# Side-chain changes in a minibinder against a RelE/ParE family protein

The target is a plasmid stabilization system protein of the RelE/ParE family, from Capnocytophaga.

Target sequence: MGAKDDELRIVWMPKAQIQYLDALLFWMKKTFSRSYSDKIETEVEKIANLLKQTPRIGQKVYDIENTTEELRRVIVLHNFSIYYKIIEDKKEIRFIVFWDNRNDPDELDLN

Starting binder sequence: MTLEELVEKLIKIFRQFKNLGQDKRAYESAEILANFLVENDIELEEAKNIIQYYAQNIKGEDAPEEKIEEYKKELIKLIEELYKEAEEEENQ

Predicted complex (target, then binder):
């Protein structure tokens, strides 16, 4: 707790939050169960906590259509990706996109 | 995994979609919640009591505090409507 002021905090951008909640609802509806949706949520929480300690563990992502030199990506449960930025002067990790990797990659918009 | 945890999760999702202005998605989360309650043989009055209890006791940053009471009332109204529709379909 004494290091809490130095700890990076997770900030969900609206797009990522909508995509994340959509994924939770989709799988609850499809399976008529909360089980897989809970697994997604638990693993996202684990990754979020890991990123607070080791923010650069995610792979750098470069996109010539975007000026996102600090954009990084982590995989969750093999099937999802969180794209995020590290904003050091504000001590934030901003989740930009939450993506189901089984979706059409042409629909991925990192802006 | 318990019914209480499922109810709590769907209430939080509902509130977050409402706070994001995503009314259609919020409605879908209410439908999923109603379906789970009906499948678990929870009668309407008990469902409303459960929702009231968990909506009041969920703390955190998933919605502005000044909106929590509004969202709760809205969810309960939607659940009432969804239960009524389920009864009408059963009685046909």

All structures and outcomes here are computed predictions, and none has been checked by experiment.

## F36->K

Would the F36->K variant be preferred over the starting design for engaging the target?

Result: No, the start is predicted to bind far better and remains the working design. Binder F36, in helix 2, rests against F32 in a target loop. With lysine there, no reliable binding arrangement emerges, probably because a flexible, charged chain is a poor substitute for an aromatic ring.

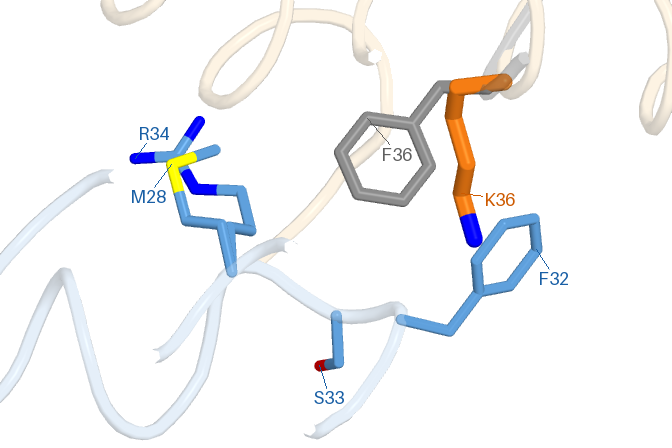
F36->K laid onto the earlier pose, with the old side chain gray, the new one orange and target M28, F32, S33 and R34 blue. Only one of the repeated predictions is pictured each time, with dashes for its possible hydrogen bonds; the text counts only contacts that most of the models share.

## I32->K

Is the I32->K variant going to bind the target worse?

Result: No, it is predicted to bind about equally, and the change is not kept. Binder I32, in helix 2, lies against target L25 and K29. The variant docks differently, with its lysine touching target Q17 and hydrogen bonding to the backbone of target W12. The tie therefore does not show that lysine suits the original site.

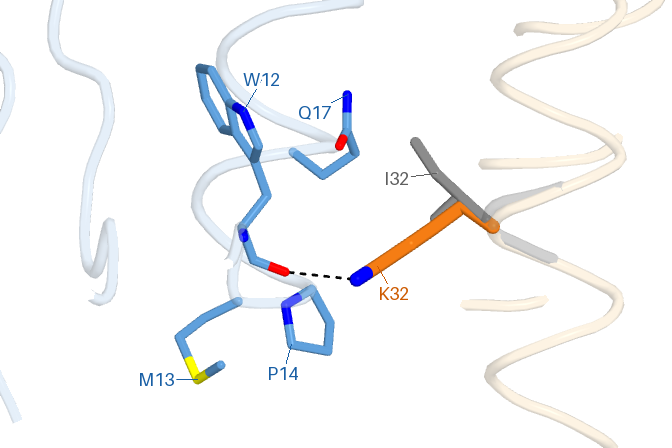
I32->K near target W12, P14 and Q17, with the old binder laid onto the new pose.

## F17->E

Good or bad for binding: F17->E?

Result: Very bad, by prediction. Binder F17, in helix 1, covers target L21, D22 and L25, whereas the glutamate variant finds no convincing placement. Glutamate would give up nonpolar contact with the leucines and bring a negative charge toward D22, and both effects may contribute.

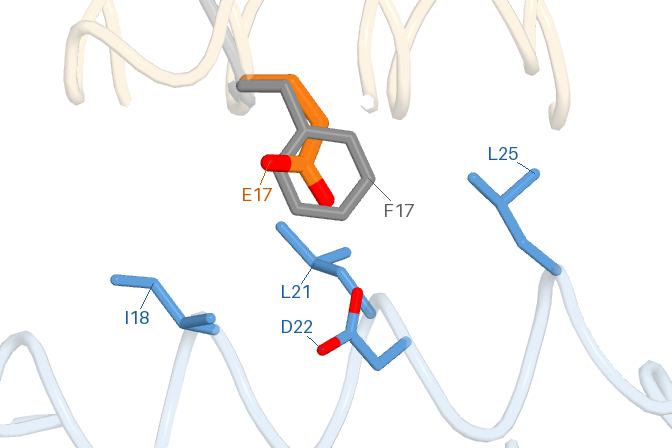
F17->E laid onto the earlier pose, beside target I18, L21, D22 and L25.

## R25->K

How would you describe the impact of R25->K on binding?

Result: Negligible in the prediction, so arginine stays. At this helix 2 position, either side chain touches target I18 and forms a salt bridge with target D22. Some packing elsewhere is lost, including that of binder I13 and F17 on target L25, but the preserved charge pair may explain the similar outcome.

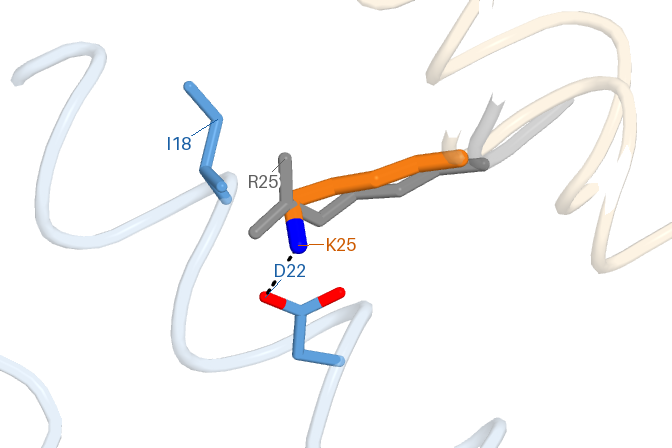
R25->K beside target I18 and D22.

## I32->V

Would the I32->V variant be preferred over the working design?

Result: Yes, it is predicted to bind better and becomes the working design. Valine is one carbon smaller than isoleucine and still meets target L25 and K29. Binder E28 now reaches target L25, while binder I13 and F17 lose touch with it and binder L6 leaves target R34. The smaller branch may let helix 2 settle more comfortably, though these mixed shifts do not establish a cause.

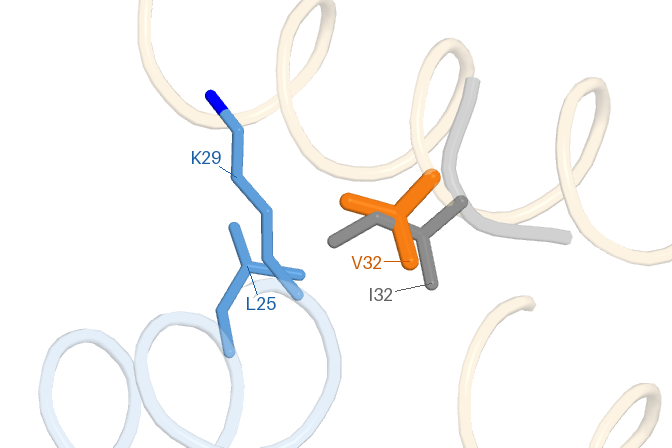
I32->V beside target L25 and K29.

## L20->F

Is the L20->F variant going to bind the target worse?

Result: Yes, predicted binding is worse, and leucine stays. Binder L20, in helix 1, contacts target P14 and Q17. Phenylalanine keeps these partners and adds target I18, while binder E5 gains a backbone hydrogen bond to target R34. The contacts do not explain the decline, which warns against assuming that more contact means a better fit.

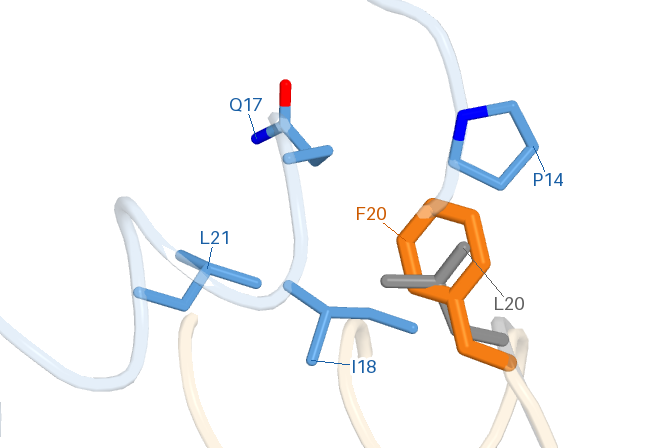
L20->F beside target P14, Q17, I18 and L21.

## E28->D

Good or bad for binding: E28->D?

Result: Neither good nor bad, as modelled, and the change is set aside. Binder E28, in helix 2, leans on target L25 and forms a salt bridge with target K29. The shorter aspartate loses the bridge and only grazes L25, which suggests that these interactions contribute little.

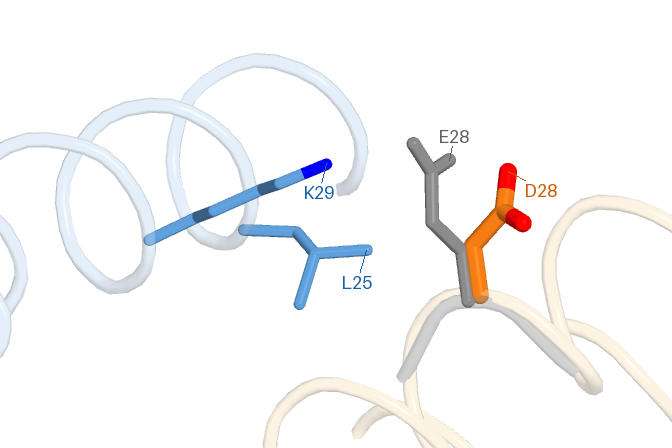
E28->D beside target L25 and K29.

## S29->K

How would you describe the impact of S29->K on binding?

Result: Strongly negative, the prediction says. Binder S29 is a small helix 2 residue that sits against target L25. The lysine variant has no dependable docked structure, plausibly because this spot has neither room for a long chain nor a partner for its charge.

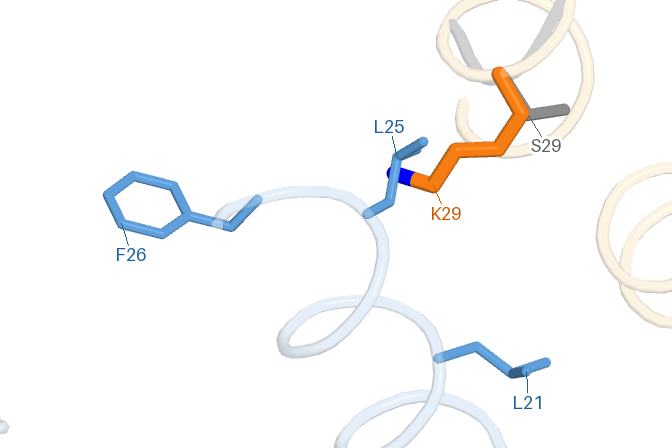
S29->K laid onto the earlier pose, beside target L21, L25 and F26.

## E43->S

Would the E43->S variant be favored over the working design for engaging the target?

Result: No, the working design is predicted to bind better. Position 43 lies in a binder loop, where neither glutamate nor serine makes lasting contact with the target. The contacts offer no explanation, although an indirect effect on the binder's fold or overall charge is possible.

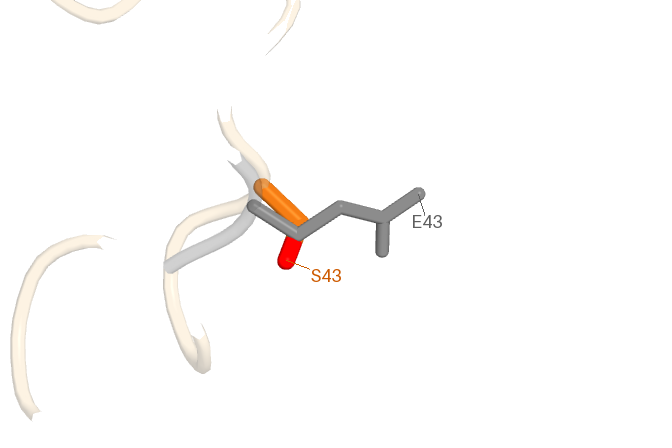
E43->S, with no target residue near enough to be drawn.

## F17->K

Is the F17->K variant going to bind the target worse?

Result: Yes, it is predicted to be far worse. In the working design, binder F17 lies against target L21 and D22. Lysine forms a salt bridge with D22 but gives up L21, and the binder shifts. Binder K9 loses its contact with target M28 and its bridge to target D38, while binder E5 approaches the like charge of target E41. The new charge pair apparently cannot make up for the missing ring.

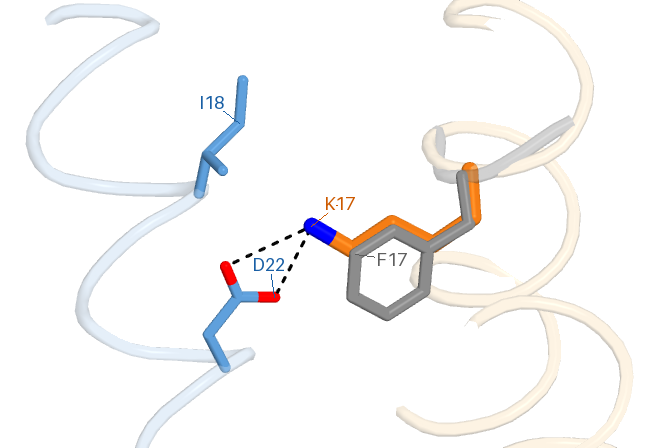
F17->K near target I18 and D22, with the old binder laid onto the new pose.

## L10->K

Good or bad for binding: L10->K?

Result: Bad, by a large predicted margin. Binder L10, in helix 1, makes a nonpolar contact with target M28. With lysine, the binder cannot be placed with any certainty. A likely reason is the cost of pulling a charge out of water to set it against methionine.

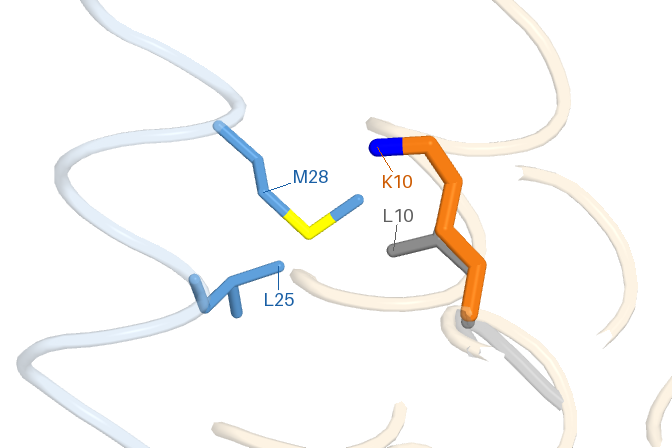
L10->K laid onto the earlier pose, beside target L25 and M28.

## K9->L

How would you describe the impact of K9->L on binding?

Result: It is expected to be negligible, and lysine stays. Binder K9, in helix 1, touches target M28, hydrogen bonds to target S37 and forms salt bridges with target D38 and E41. Leucine gives up the polar interactions and rests against target M28 and R34. Elsewhere, binder E5 gains a backbone hydrogen bond to target R34, and binder E28 leaves target L25. The gains may roughly offset the losses.

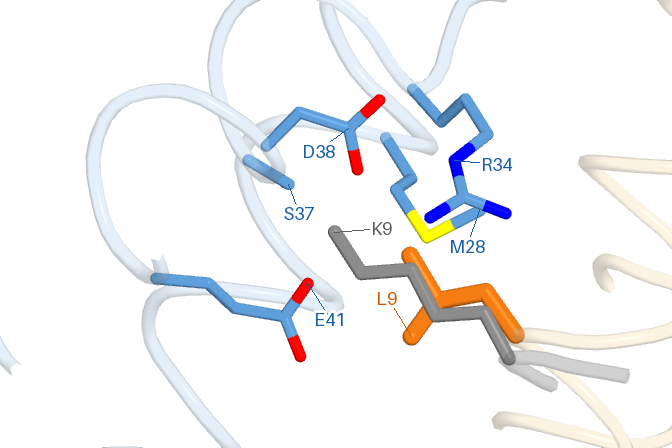
K9->L among target M28, R34, S37, D38 and E41.

## Q22->Y

Would the Q22->Y variant be preferred over the working design?

Result: No, the working design has far better predicted binding. Binder Q22, in the loop between helices 1 and 2, touches target I18. The variant adopts a different orientation, with its tyrosine against target M28 and R34 at the other end of the site. The bulky ring may be hard to accommodate beside I18.

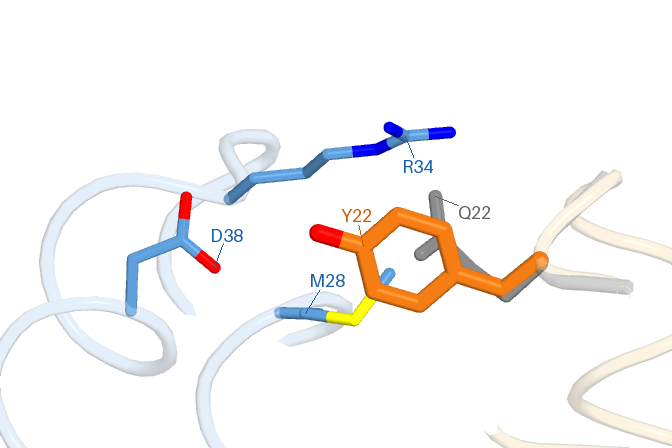
Q22->Y near target M28, R34 and D38, with the old binder laid onto the new pose.

## F17->A

Is the F17->A variant going to bind the target worse?

Result: Yes, far worse in the prediction. Alanine removes the binder ring that meets target L21 and D22, and no clear binding mode remains. Since alanine adds no charge, losing the ring seems harmful in itself, which may also account for much of the glutamate and lysine outcomes.

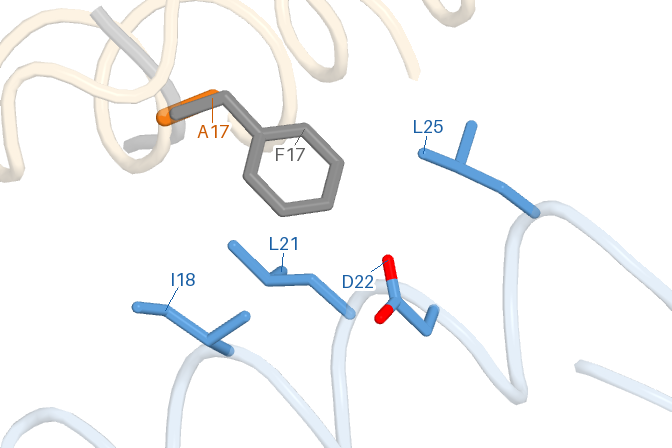
F17->A beside target I18, L21, D22 and L25.

## Q16->Y

Good or bad for binding: Q16->Y?

Result: Bad, with a large drop in predicted binding. Binder Q16, in helix 1, hydrogen bonds to target Q17 and lies along target L21. The tyrosine variant yields no trustworthy complex. Its rigid ring probably cannot fit the way the slimmer, more flexible glutamine does.

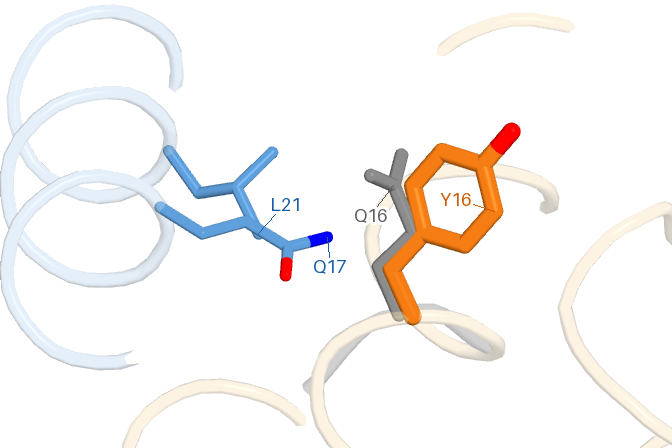
Q16->Y laid onto the earlier pose, beside target Q17 and L21.

## S29->T

How would you describe the impact of S29->T on binding?

Result: Positive, as predicted binding improves, and the change joins I32->V in the working design. Threonine keeps serine's contact with target L25 and adds a methyl group, which may fill a small space where lysine would not fit. Elsewhere, binder E28 leaves target L25, binder E5 gains a backbone hydrogen bond to target R34, and binder K9 meets R34 despite their like charges.

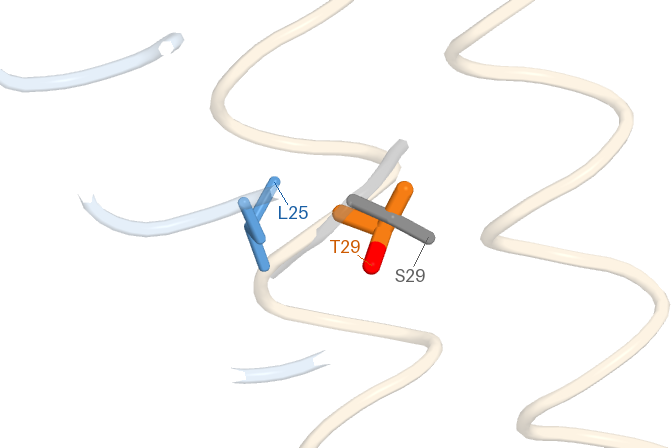
S29->T beside target L25.

## V32->R

Would the V32->R variant be favored over the working design for engaging the target?

Result: No, the working design is expected to bind far better. Binder V32 rests on target L25 and K29, whereas arginine ends up against target Q17 in a different docking arrangement. Lysine at this position also moves the binder, though without a predicted penalty. Both cases suggest that a long, positive chain is ill suited to the spot between a leucine and a lysine.

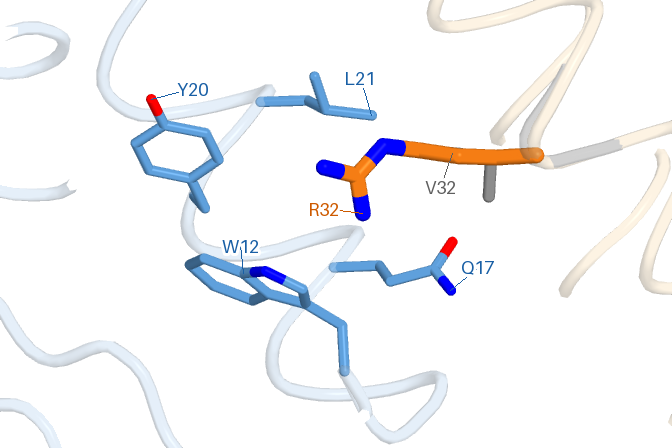
V32->R near target W12, Q17, Y20 and L21, with the old binder laid onto the new pose.

## F17->M

Is the F17->M variant going to bind the target worse?

Result: Yes, its computed binding is far worse. Methionine reaches target L21 and D22 just as binder F17 does, so the contact partners alone do not explain the loss. Together with the glutamate, lysine and alanine variants, this points to a need for phenylalanine's broad, rigid shape as well as its nonpolar character.

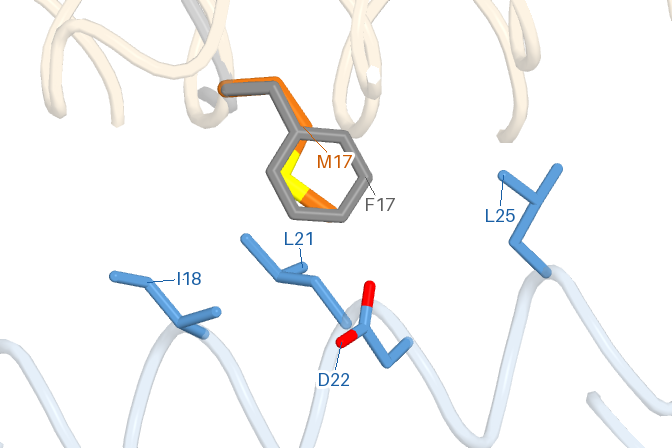
F17->M beside target I18, L21, D22 and L25.

## L6->F

Good or bad for binding: L6->F?

Result: Good, by prediction, and the change is kept. In the working design, binder L6 in helix 1 touches target M28 and R34. Phenylalanine retains M28 and trades R34 for target F32 and S33. The larger ring plausibly extends the nonpolar cluster in which binder L10 meets target M28 and binder F36 meets target F32.

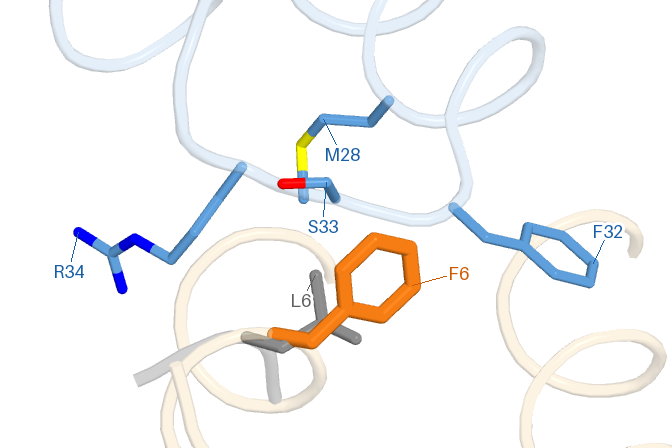
L6->F among target M28, F32, S33 and R34.

## The final design

The best design of the series carries I32->V, S29->T and L6->F. It is predicted to bind far better than the start, and its interface is modelled with confidence.

Final binder sequence: MTLEEFVEKLIKIFRQFKNLGQDKRAYETAEVLANFLVENDIELEEAKNIIQYYAQNIKGEDAPEEKIEEYKKELIKLIEELYKEAEEEENQ

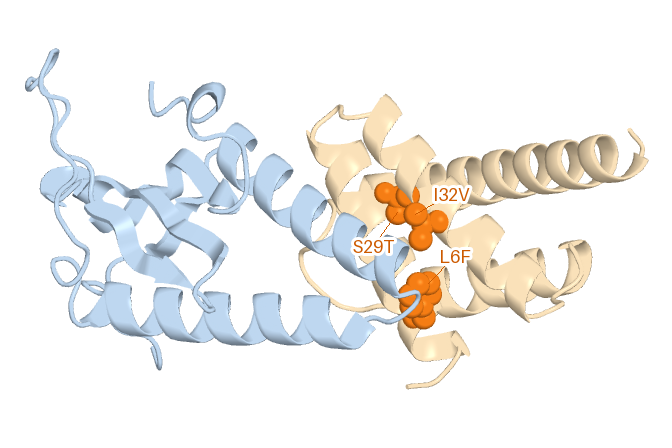
The whole final complex, with the target pale blue, the binder pale orange and the side chains that differ from the start as orange spheres.

## What this target wants from a binder

The predictions favor a pair of helices covering the target's nonpolar stripe of I18, L21, L25, M28 and F32. On the binder, they favor phenylalanine at 17 against target L21 and D22, where even methionine falls far short. They also favor nonpolar F6, L10 and F36 around target M28 and F32. Facing target L25, compact branched side chains do best: threonine at binder position 29 and valine at 32.

Near target P14, Q17 and I18, binder Q16, L20 and Q22 are preferred to the aromatic replacements tried. Salt bridges look more negotiable. Arginine or lysine at binder position 25 can pair with target D22, and the bridges made by binder K9 or E28 can be given up with little predicted effect.

The predictions argue against charge at binder positions 10, 17, 29 and 36, and against long, positive chains at 32, which alter the docking. They also advise care away from the interface, since replacing binder E43 with serine weakens predicted binding without removing any lasting contact.